# Design review: a minibinder for an Actinomycetota NUDIX protein

The starting design is a helical minibinder of 76 residues: MEELIASLKEILEDLESGKITLNEAASLFQSEVRNSDDIDEESKKEPDKQFFFAVFMADDDEIIVEFMEDYLEELQ

Its target is a NUDIX domain-containing protein from Actinomycetota, possibly a single domain of it: MNPLSLRPAVRGLVIDTDERILLVRLVFPHGAWWVLPGGGIAEGETDIDALHRELAEEIGITSPHIGALVWNRTHVFDVVDSDGVQWQGQRETVYIVRTEPFAPAPHMSPEELTAENISEIRWWTMNELHTHAGPDHLSPTDLAVHVETILRQGIPHTPFEISNIAD

Computed backbone of the complex, before any changes:
């Protein structure tokens, strides 16, 4: 039996000492979504290497302290990525990244940000996450619950599997 | 273009009636657009990009369906 062809990706749950989390606003024709910073893992990269690169590019942090893997997400759904490669889904790994407060400063030109559909990058307080009422969306939808679980219960012994779109 | 529109309509009708799953509908939809002579090659990348984000970022079946419906409406 051949394994599914899943696109590998990595994200950071970036939390500062004030328990704010850093999110990136992606804009598409049907709305905007606030997501964890991260992206695909290039051939020959480790997930940690990819996360360092993505965090430097998207939020401007260098030498972050990358902690434990806290969440996994697997989507099984036929897609084509930005390079034209076909996949049967995506496997994301999410690491906690603890940091001091800082102002995000992406290492990307305005043209590069637009090509990535990035319109804004900012810190969210837990109160903002819990009380958010749109029109923008959070991804995952239950992000506030998942973050609160980490903050209240600590790092899980086994990474939590966030499972979403089924066939 | 009329053939593409008709094919995409049939796919969405089959999805709505339950004849095919959402994954099957999205796969057929993407294939019809990729194989059409009525869409220039650069414009073929936009549906793929939007499916990618609808699945992995929005994580919402309704958004996937809305993308397909809106794409079809724009062709008409």
């Amino acid at each position: 039996m051949n394994p599914l062809s899943l696109r590998p990706a990595v994200r950071g749950l970036v939390i500062d000492t004030d328990e704010r989390i850093l999110l990136v606003r992606l804009v598409f024709p049907h709305g905007a979504w606030w997501v964890l910073p991260g992206g695909g893992i290039a051939e020959g990269e480790t997930d940690i290497d990819a996360l360092h690169r993505e965090l430097a590019e998207e939020i401007g942090i260098t030498s972050p302290h990358i902690g434990a893997l806290v969440w996994n997400r697997t989507h099984v759904f036929d897609v084509v990525d930005s390079d034209g490669v076909q996949w049967q889904g995506q496997r994301e790994t999410v690491y906690i990244v603890r940091t001091e407060p800082f102002a995000p400063a992406p290492h990307m030109s305005p043209e590069e940000l637009t090509a990535e559909n990035i319109s804004e990058i900012r810190w969210w307080t837990m109160n903002e996450l819990h009380t958010h009422a749109g029109p923008d969306h959070l991804s995952p939808t239950d992000l506030a619950v998942h973050v609160e679980t980490i903050l209240r219960q600590g790092i899980p012994h086994t990474p939590f599997e966030i499972s979403n779109i089924a066939d | 273009m009329e053939e593409l529109i008709a094919s995409l309509k049939e796919i969405l009708e089959d999805l709505e009636s339950g004849k095919i799953t959402l994954n099957e509908a999205a796969s057929l939809f993407q294939s019809e657009v990729r194989n059409s002579d009525d869409i220039d090659e650069e414009s073929k990348k936009e549906p793929d990009k939007q499916f990618f984000f609808a699945v992995f970022m929005a994580d919402d079946d309704e958004i996937i369906v809305e993308f397909m419906e809106d794409y079809l409406e724009e062709l008409q």

The binder's helix 2 rests on target Phe77, while helix 3 lays hydrophobic side chains against strands bearing target Leu26, Phe28, His75 and Val79. The following loop pairs binder Asp59 with target Arg73, and helix 4 reaches target His30 and Trp33.

All structures and binding outcomes here are model predictions, and experiments might show otherwise. Each design is compared with the parent sequence, the best one so far. Substitutions are always in the binder.

## 1. p.Leu22Gln

Leu22, in helix 2, packs against target Phe77. The predicted verdict on p.Leu22Gln is reduced binding. Glutamine only grazes the ring, and although binder Phe53 picks up target Trp33, a polar amide is probably a poor replacement for leucine's hydrophobic surface.

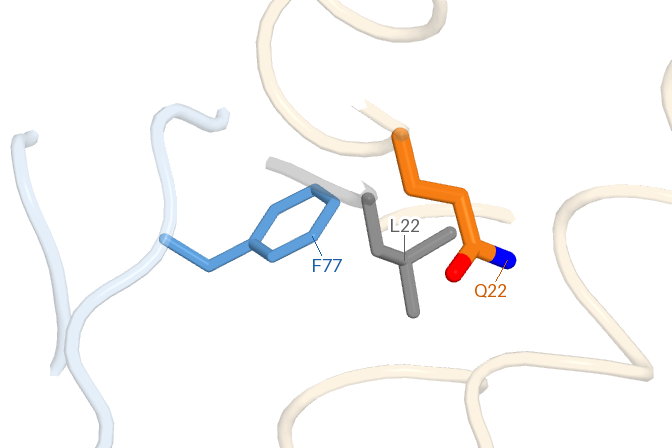
The p.Leu22Gln substitution beside target Phe77, with the old side chain gray, the new one orange and target residues blue. Only one of the repeated predictions is pictured each time, with dashes for its possible hydrogen bonds; a bond that most other predictions lack is treated as absent in the text.

## 2. p.Ser27Val + p.Phe53Tyr

Ser27 in helix 2 brushes target Asp78, and Phe53 in helix 3 lies on target Leu26 and Phe28. With this pair, modelled binding stays about where it was. Val27 packs on Asp78, but Tyr53 keeps only Phe28 and binder Met57 loses target Val35. Gains and losses may cancel, and the parent sequence stays.

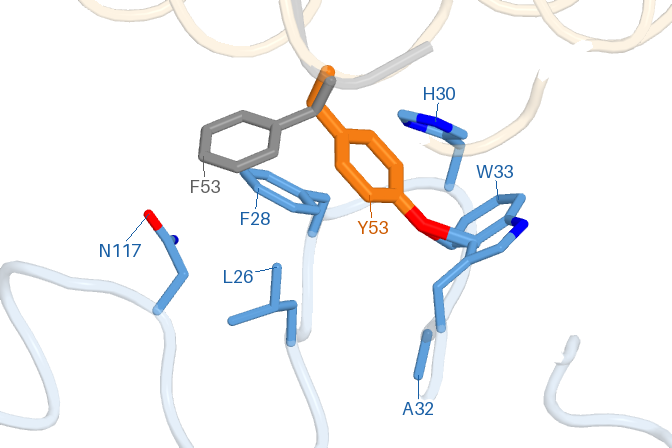
Position 53 in p.Phe53Tyr, with target Leu26, Phe28 and Trp33.

## 3. p.Asp61Pro

Asp61, early in helix 4, lightly touches target Ile165 and Ala166. Carrying p.Asp61Pro, the modelled complex appears more stable, and this becomes the parent sequence. Proline packs on Ala166, and binder Gln30 gains a hydrogen bond to the backbone of target Asp78. Proline often suits the first turn of a helix and may steady the neighbouring loop.

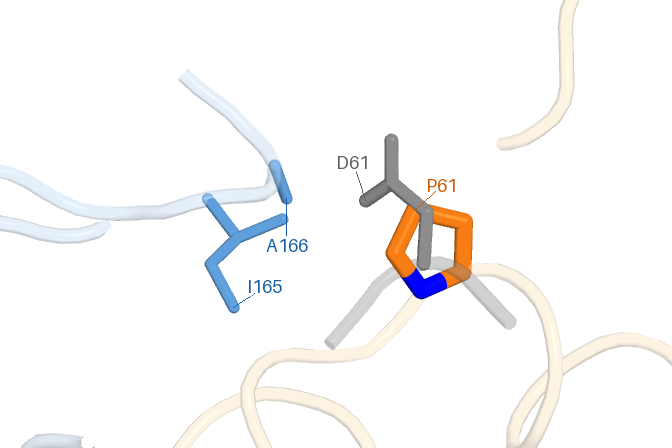
The p.Asp61Pro site with target Ile165 and Ala166.

## 4. p.Ile63His

Ile63 in helix 4 contacts target His30 and Trp33. The p.Ile63His mutant shows diminished predicted binding. Histidine keeps only Trp33, and binder Gln30 loses its new hydrogen bond. A flat, polar ring probably fits between these aromatics less well than a branched aliphatic group.

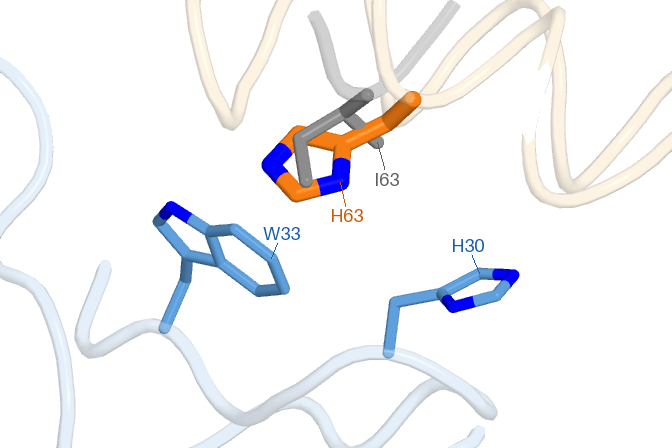
The p.Ile63His substitution near target His30 and Trp33.

## 5. p.Asn23Gln

Asn23 in helix 2 packs on target Phe77 and hydrogen-bonds to the backbone of target Asp78. With p.Asn23Gln included, the binder is expected to track the parent sequence closely. The longer amide keeps the packing but drops the bond, suggesting that this bond is dispensable here. The substitution is not retained.

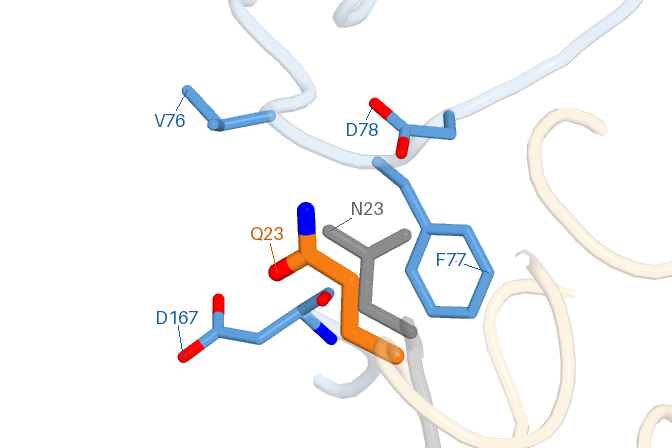
Position 23 in p.Asn23Gln, with target Phe77 and Asp78.

## 6. p.Lys49Met + p.Asp59Arg

Lys49 in helix 3 touches target Phe28 and hydrogen-bonds to target Ala115 and Asn117. Asp59 forms the salt bridge with target Arg73 and bonds to the backbone of target Ile165 and Ala166. The computed verdict is sharply reduced binding.

Met49 cannot make lysine's bonds and moves to target Ser82. Arg59 finds a salt bridge with target Glu92 but puts positive charge beside Arg73. Both repulsion and lost hydrogen bonds could contribute.

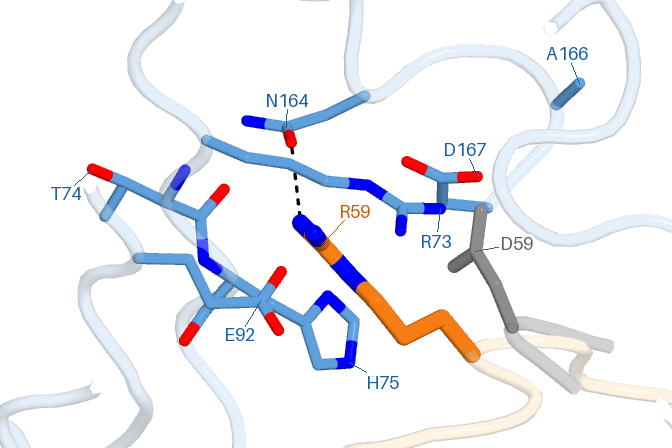
The p.Asp59Arg site with target Arg73, His75, Glu92 and Asn164.

## 7. p.Phe52Met + p.Met57Ala

In helix 3, Phe52 sits against target Arg7, Val79 and Asp81. Met57 packs on target Leu26 and Val35, and its backbone bonds to target Ser139. When it comes to this pair, predicted binding gets better, and both substitutions enter the parent sequence.

Met52 keeps all three partners, while Ala57 retains just the backbone bond. Binder Gln30 and Arg34 now engage target Val80. Less bulk may let the helices settle more closely, though neither substitution can be credited alone.

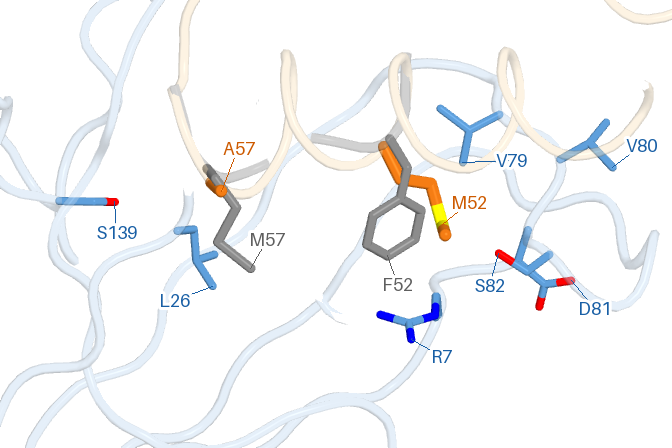
The p.Phe52Met + p.Met57Ala pair with target Arg7, Leu26, Val79, Asp81 and Ser139.

## 8. p.Gln50Lys + p.Ile64Pro

Gln50 in helix 3 rests on target Phe28, and Ile64 in helix 4 on target Phe77. With both replaced, the modelled complex appears far less stable. No reliable binding arrangement emerges, so there are no new contacts to interpret. Proline further into a helix can break its hydrogen bonding, a plausible cause, but the added lysine may also matter.

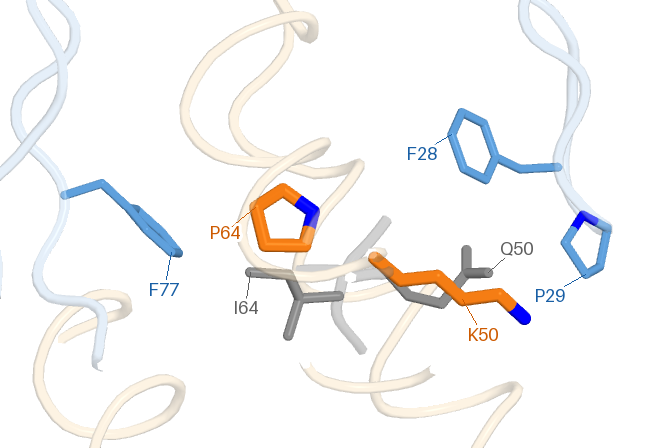
The p.Gln50Lys + p.Ile64Pro pair with target Phe28, Pro29 and Phe77.

## 9. p.Phe53Tyr + p.Val55Leu

Phe53 now lies on target Phe28. Val55, also in helix 3, packs on target His75 and Phe77, with a backbone hydrogen bond to His75. This mutant's predicted binding is greatly diminished.

Tyr53 adds a bond to target Glu116, while Leu55 trades His75 for target Val79. Because tyrosine was tolerated in design 2, suspicion falls on the larger leucine, although the background differs.

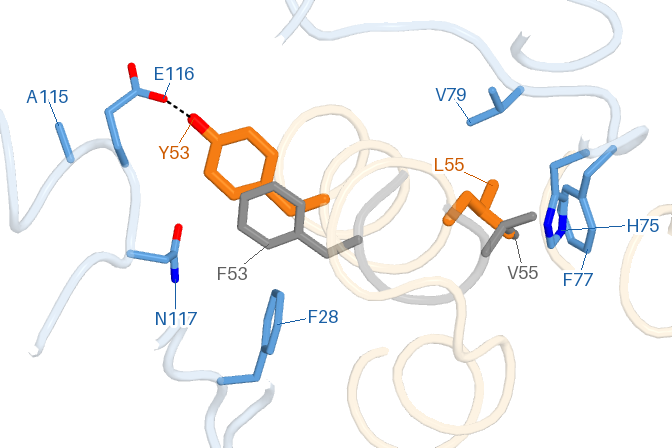
The p.Phe53Tyr + p.Val55Leu pair with target Phe28, His75, Phe77, Val79 and Glu116.

## 10. p.Leu22Ala + p.Phe67Val

Leu22 covers target Phe77, and Phe67 in helix 4 only skims target His30. As long as both substitutions are included, the binder is expected to underperform the parent sequence. Ala22 hardly reaches Phe77, Val67 remains marginal, and binder Gln30 and Arg34 release target Val80. Together with design 1, this suggests position 22 needs a sizeable hydrophobic group.

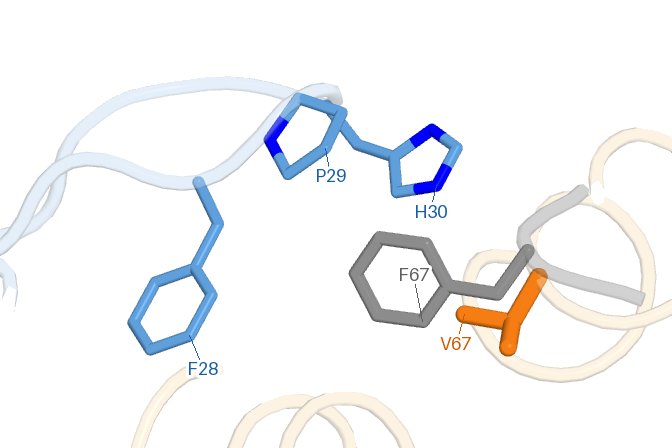
Position 67 in p.Phe67Val, with target Phe28, Pro29 and His30.

## 11. p.Lys45Ile + p.Phe67Tyr

Lys45 in helix 3 makes glancing contact with target Ser82, as Phe67 does with target His30. The predicted verdict is much reduced binding. Ile45 has no stable partner, and Tyr67 just brushes target Pro29 and His30. Hydrogen bonds from binder Lys49 to target Asn117 and from binder Glu66 to His30 disappear, but these modest changes do not readily explain so large a drop.

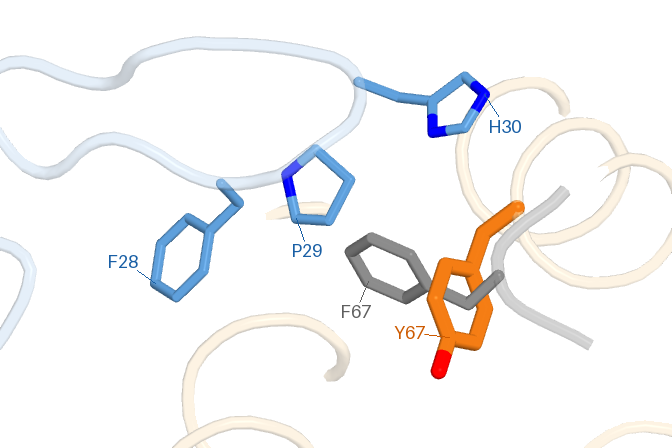
The p.Phe67Tyr substitution near target Phe28, Pro29 and His30.

## 12. p.Met52Trp + p.Ala58Val

Met52 contacts target Arg7, Val79 and Asp81, and Ala58 in the loop sits on target Trp33. Here, modelled binding gets much worse. Trp52 keeps only Arg7, while Val58 stays on Trp33 and adds a backbone bond to target Ser139. Binder Phe56 and Pro61 also lose contacts. Either larger side chain may be prying the surfaces apart.

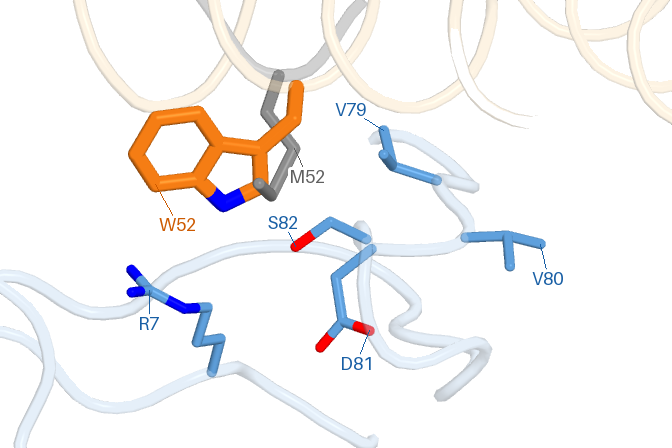
The p.Met52Trp site with target Arg7, Val79 and Asp81.

## 13. p.Asn23Gln + p.Ala58Ser

Asn23 packs on target Phe77 and Asp78 and bonds to the latter's backbone, while Ala58 meets target Trp33. Carrying this pair, the predicted complex appears less stable than the parent's. Both new residues keep those contacts, and binder Asp59 gains bonds to target Thr141. However, binder Val55 loses its bond to target His75, and Met52 slips off target Val79. Given design 5, serine is the likelier cause.

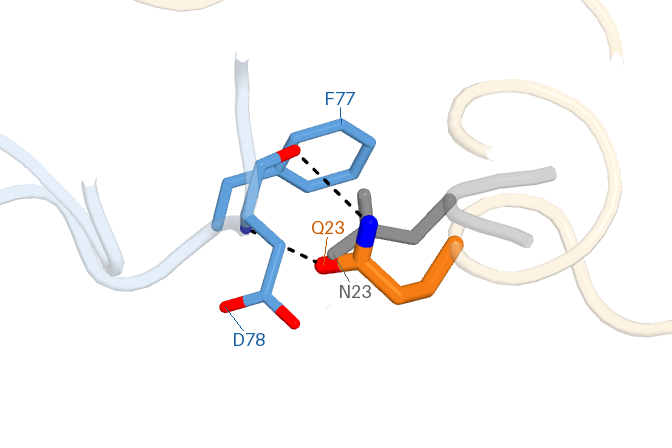
The p.Asn23Gln substitution beside target Phe77 and Asp78.

## 14. p.Ala58Ser

This design changes only Ala58, the loop residue on target Trp33. The mutant's computed binding is severely diminished. Serine still touches Trp33, but binder Val55 leaves target His75 and binder Asp59 loses its bond to target Ile165. A hydroxyl may disturb this tight, nonpolar spot. The contacts do not establish why the loss was milder alongside Gln23.

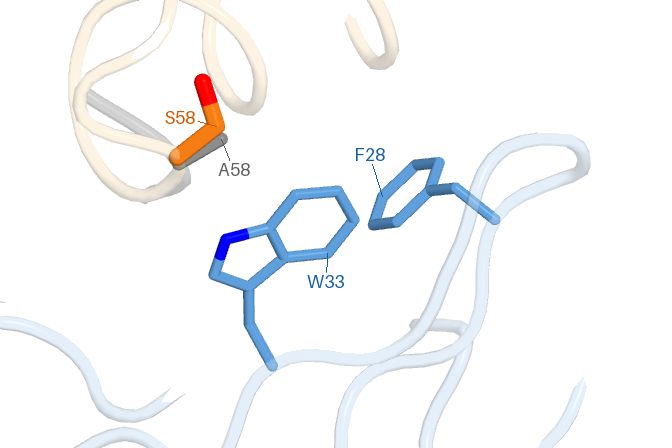
Position 58 in p.Ala58Ser, with target Phe28 and Trp33.

## 15. p.Phe53Leu + p.Val55Trp

Phe53 lies on target Phe28, and Val55 against target His75 and Phe77. With these substitutions, the binder is expected to fall far short of the parent sequence. Leu53 keeps Phe28 and adds target Asn117. Trp55 loses His75, and binder Asp59 lets go of target Asn164 and Ile165. As in design 9, extra bulk at position 55 is the likely problem.

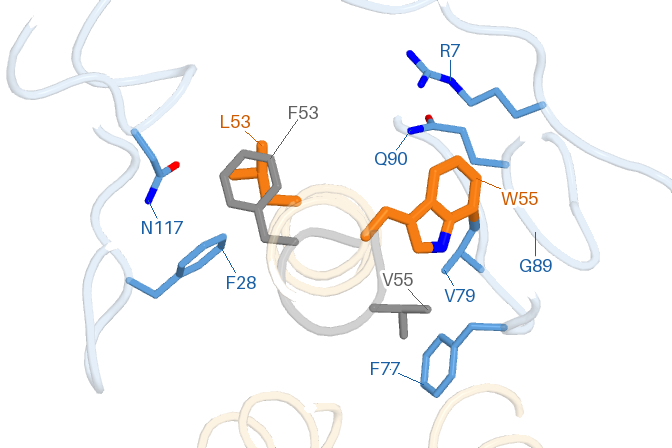
The p.Phe53Leu + p.Val55Trp pair with target Phe28, Phe77, Val79 and Asn117.

## 16. p.Asn23Ser + p.Gln30Leu

These helix 2 amides hydrogen-bond to the target backbone, Asn23 at Asp78 and Gln30 at Val80. The modelled verdict is strongly reduced binding. Ser23 bonds to target Asp167 instead, and Leu30 scarcely touches target Val79. The binder shifts, pulling its Phe56 off target His75 and its Ala58 off target Trp33. Losing both amides probably unmoors helix 2 from the strand edge.

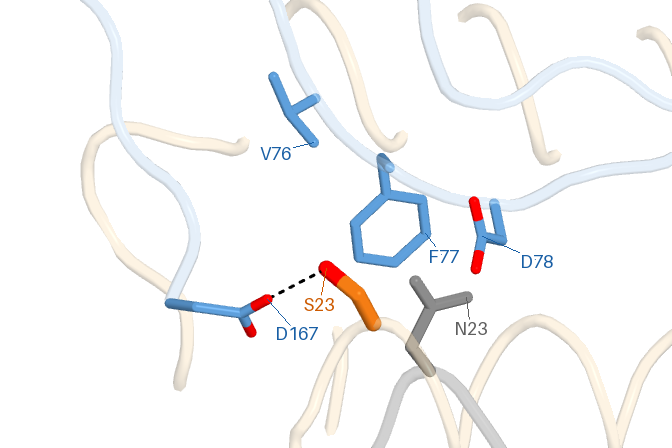
The p.Asn23Ser site with target Phe77, Asp78 and Asp167.

## 17. p.Ile63His

In the current parent sequence, Ile63 still touches target His30 and Trp33. When it comes to p.Ile63His in this background, predicted binding gets worse. Histidine again keeps only Trp33, and extra packing between binder Asp59 and target Arg73 does not compensate. The repetition supports a preference for isoleucine's shape and hydrophobicity.

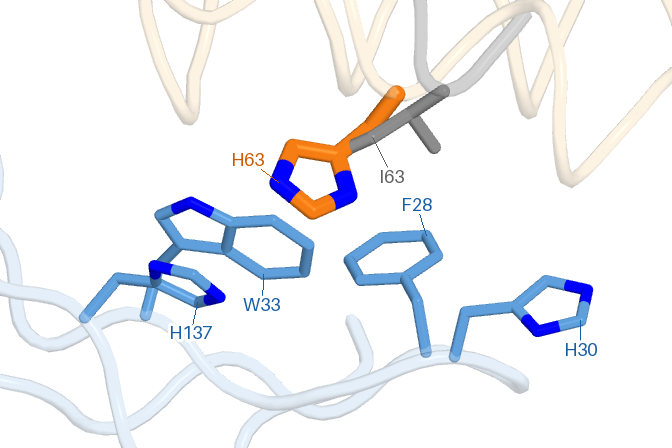
Position 63 in p.Ile63His, with target Phe28, His30 and Trp33.

## 18. p.Asp48Ala + p.Phe53Leu

Asp48 in helix 3 lies against target Val80 and Asp81, and Phe53 against target Phe28. Carrying this pair, the modelled complex appears more stable, and both substitutions are kept.

Ala48 touches the target only lightly, and Leu53 holds Phe28. Binder Ser27 and Gln30 gain hydrogen bonds to target Asp78, although binder Val55 leaves target His75 and binder Lys49 loses its bond to target Asn117. Removing a carboxylate beside Asp81 may relieve repulsion, but the two effects are not separated.

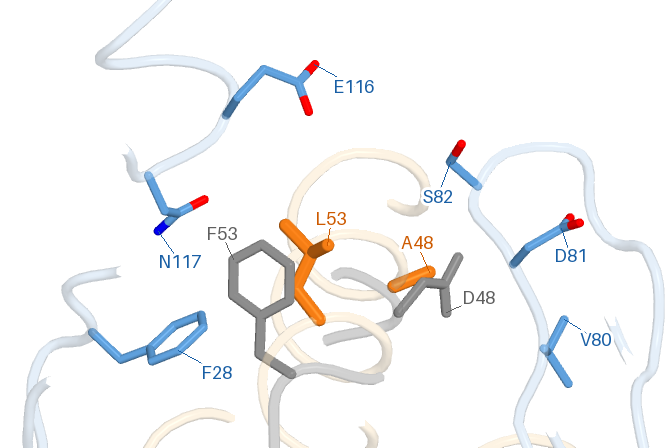
The p.Asp48Ala + p.Phe53Leu pair with target Phe28, Val80, Asp81 and Ser82.

## The resulting design

Design 18 is the best overall, with a confidently modelled interface and predicted binding far better than the starting design's. It carries p.Asp48Ala + p.Phe52Met + p.Phe53Leu + p.Met57Ala + p.Asp61Pro.

Its sequence is: MEELIASLKEILEDLESGKITLNEAASLFQSEVRNSDDIDEESKKEPAKQFMLAVFAADDPEIIVEFMEDYLEELQ

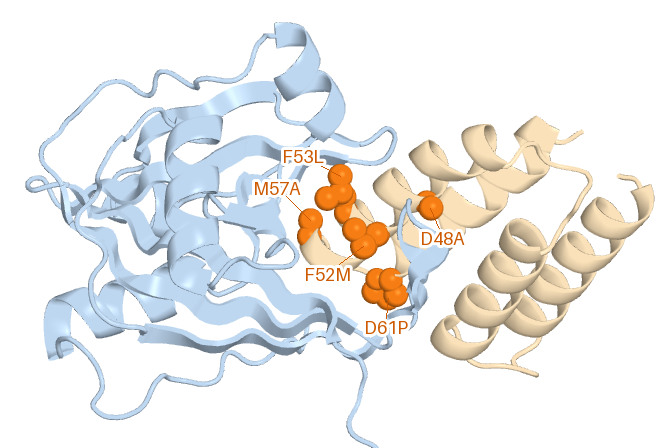
The final complex, with the target pale blue, the binder pale orange and side chains that differ from the start as orange spheres.

## What this target wants

The predictions favor hydrophobic cover for the target's aromatics. Binder Leu22, Ala26, Phe51, Val55 and Ile64 surround target Phe77, while binder Ile63 meets target Phe28, His30 and Trp33. Moderate size suits helix 3, with Met52, Leu53 and Ala57 accompanying the large Phe56, which lies on target His75 and Val79 and was never varied.

Polar groups are favored where they have partners: amides at binder positions 23 and 30 for the backbone of target Asp78 and Val80, Lys49 for target Ala115 and Glu116, and Asp59 for target Arg73. Proline is favored at binder position 61, and possibly a neutral residue at 48.

Single substitutions argue against glutamine at binder position 22, serine at 58 and histidine at 63. Less directly, paired substitutions suggest avoiding tryptophan at 52, anything larger than valine at 55, positive charge at 59 and proline at 64.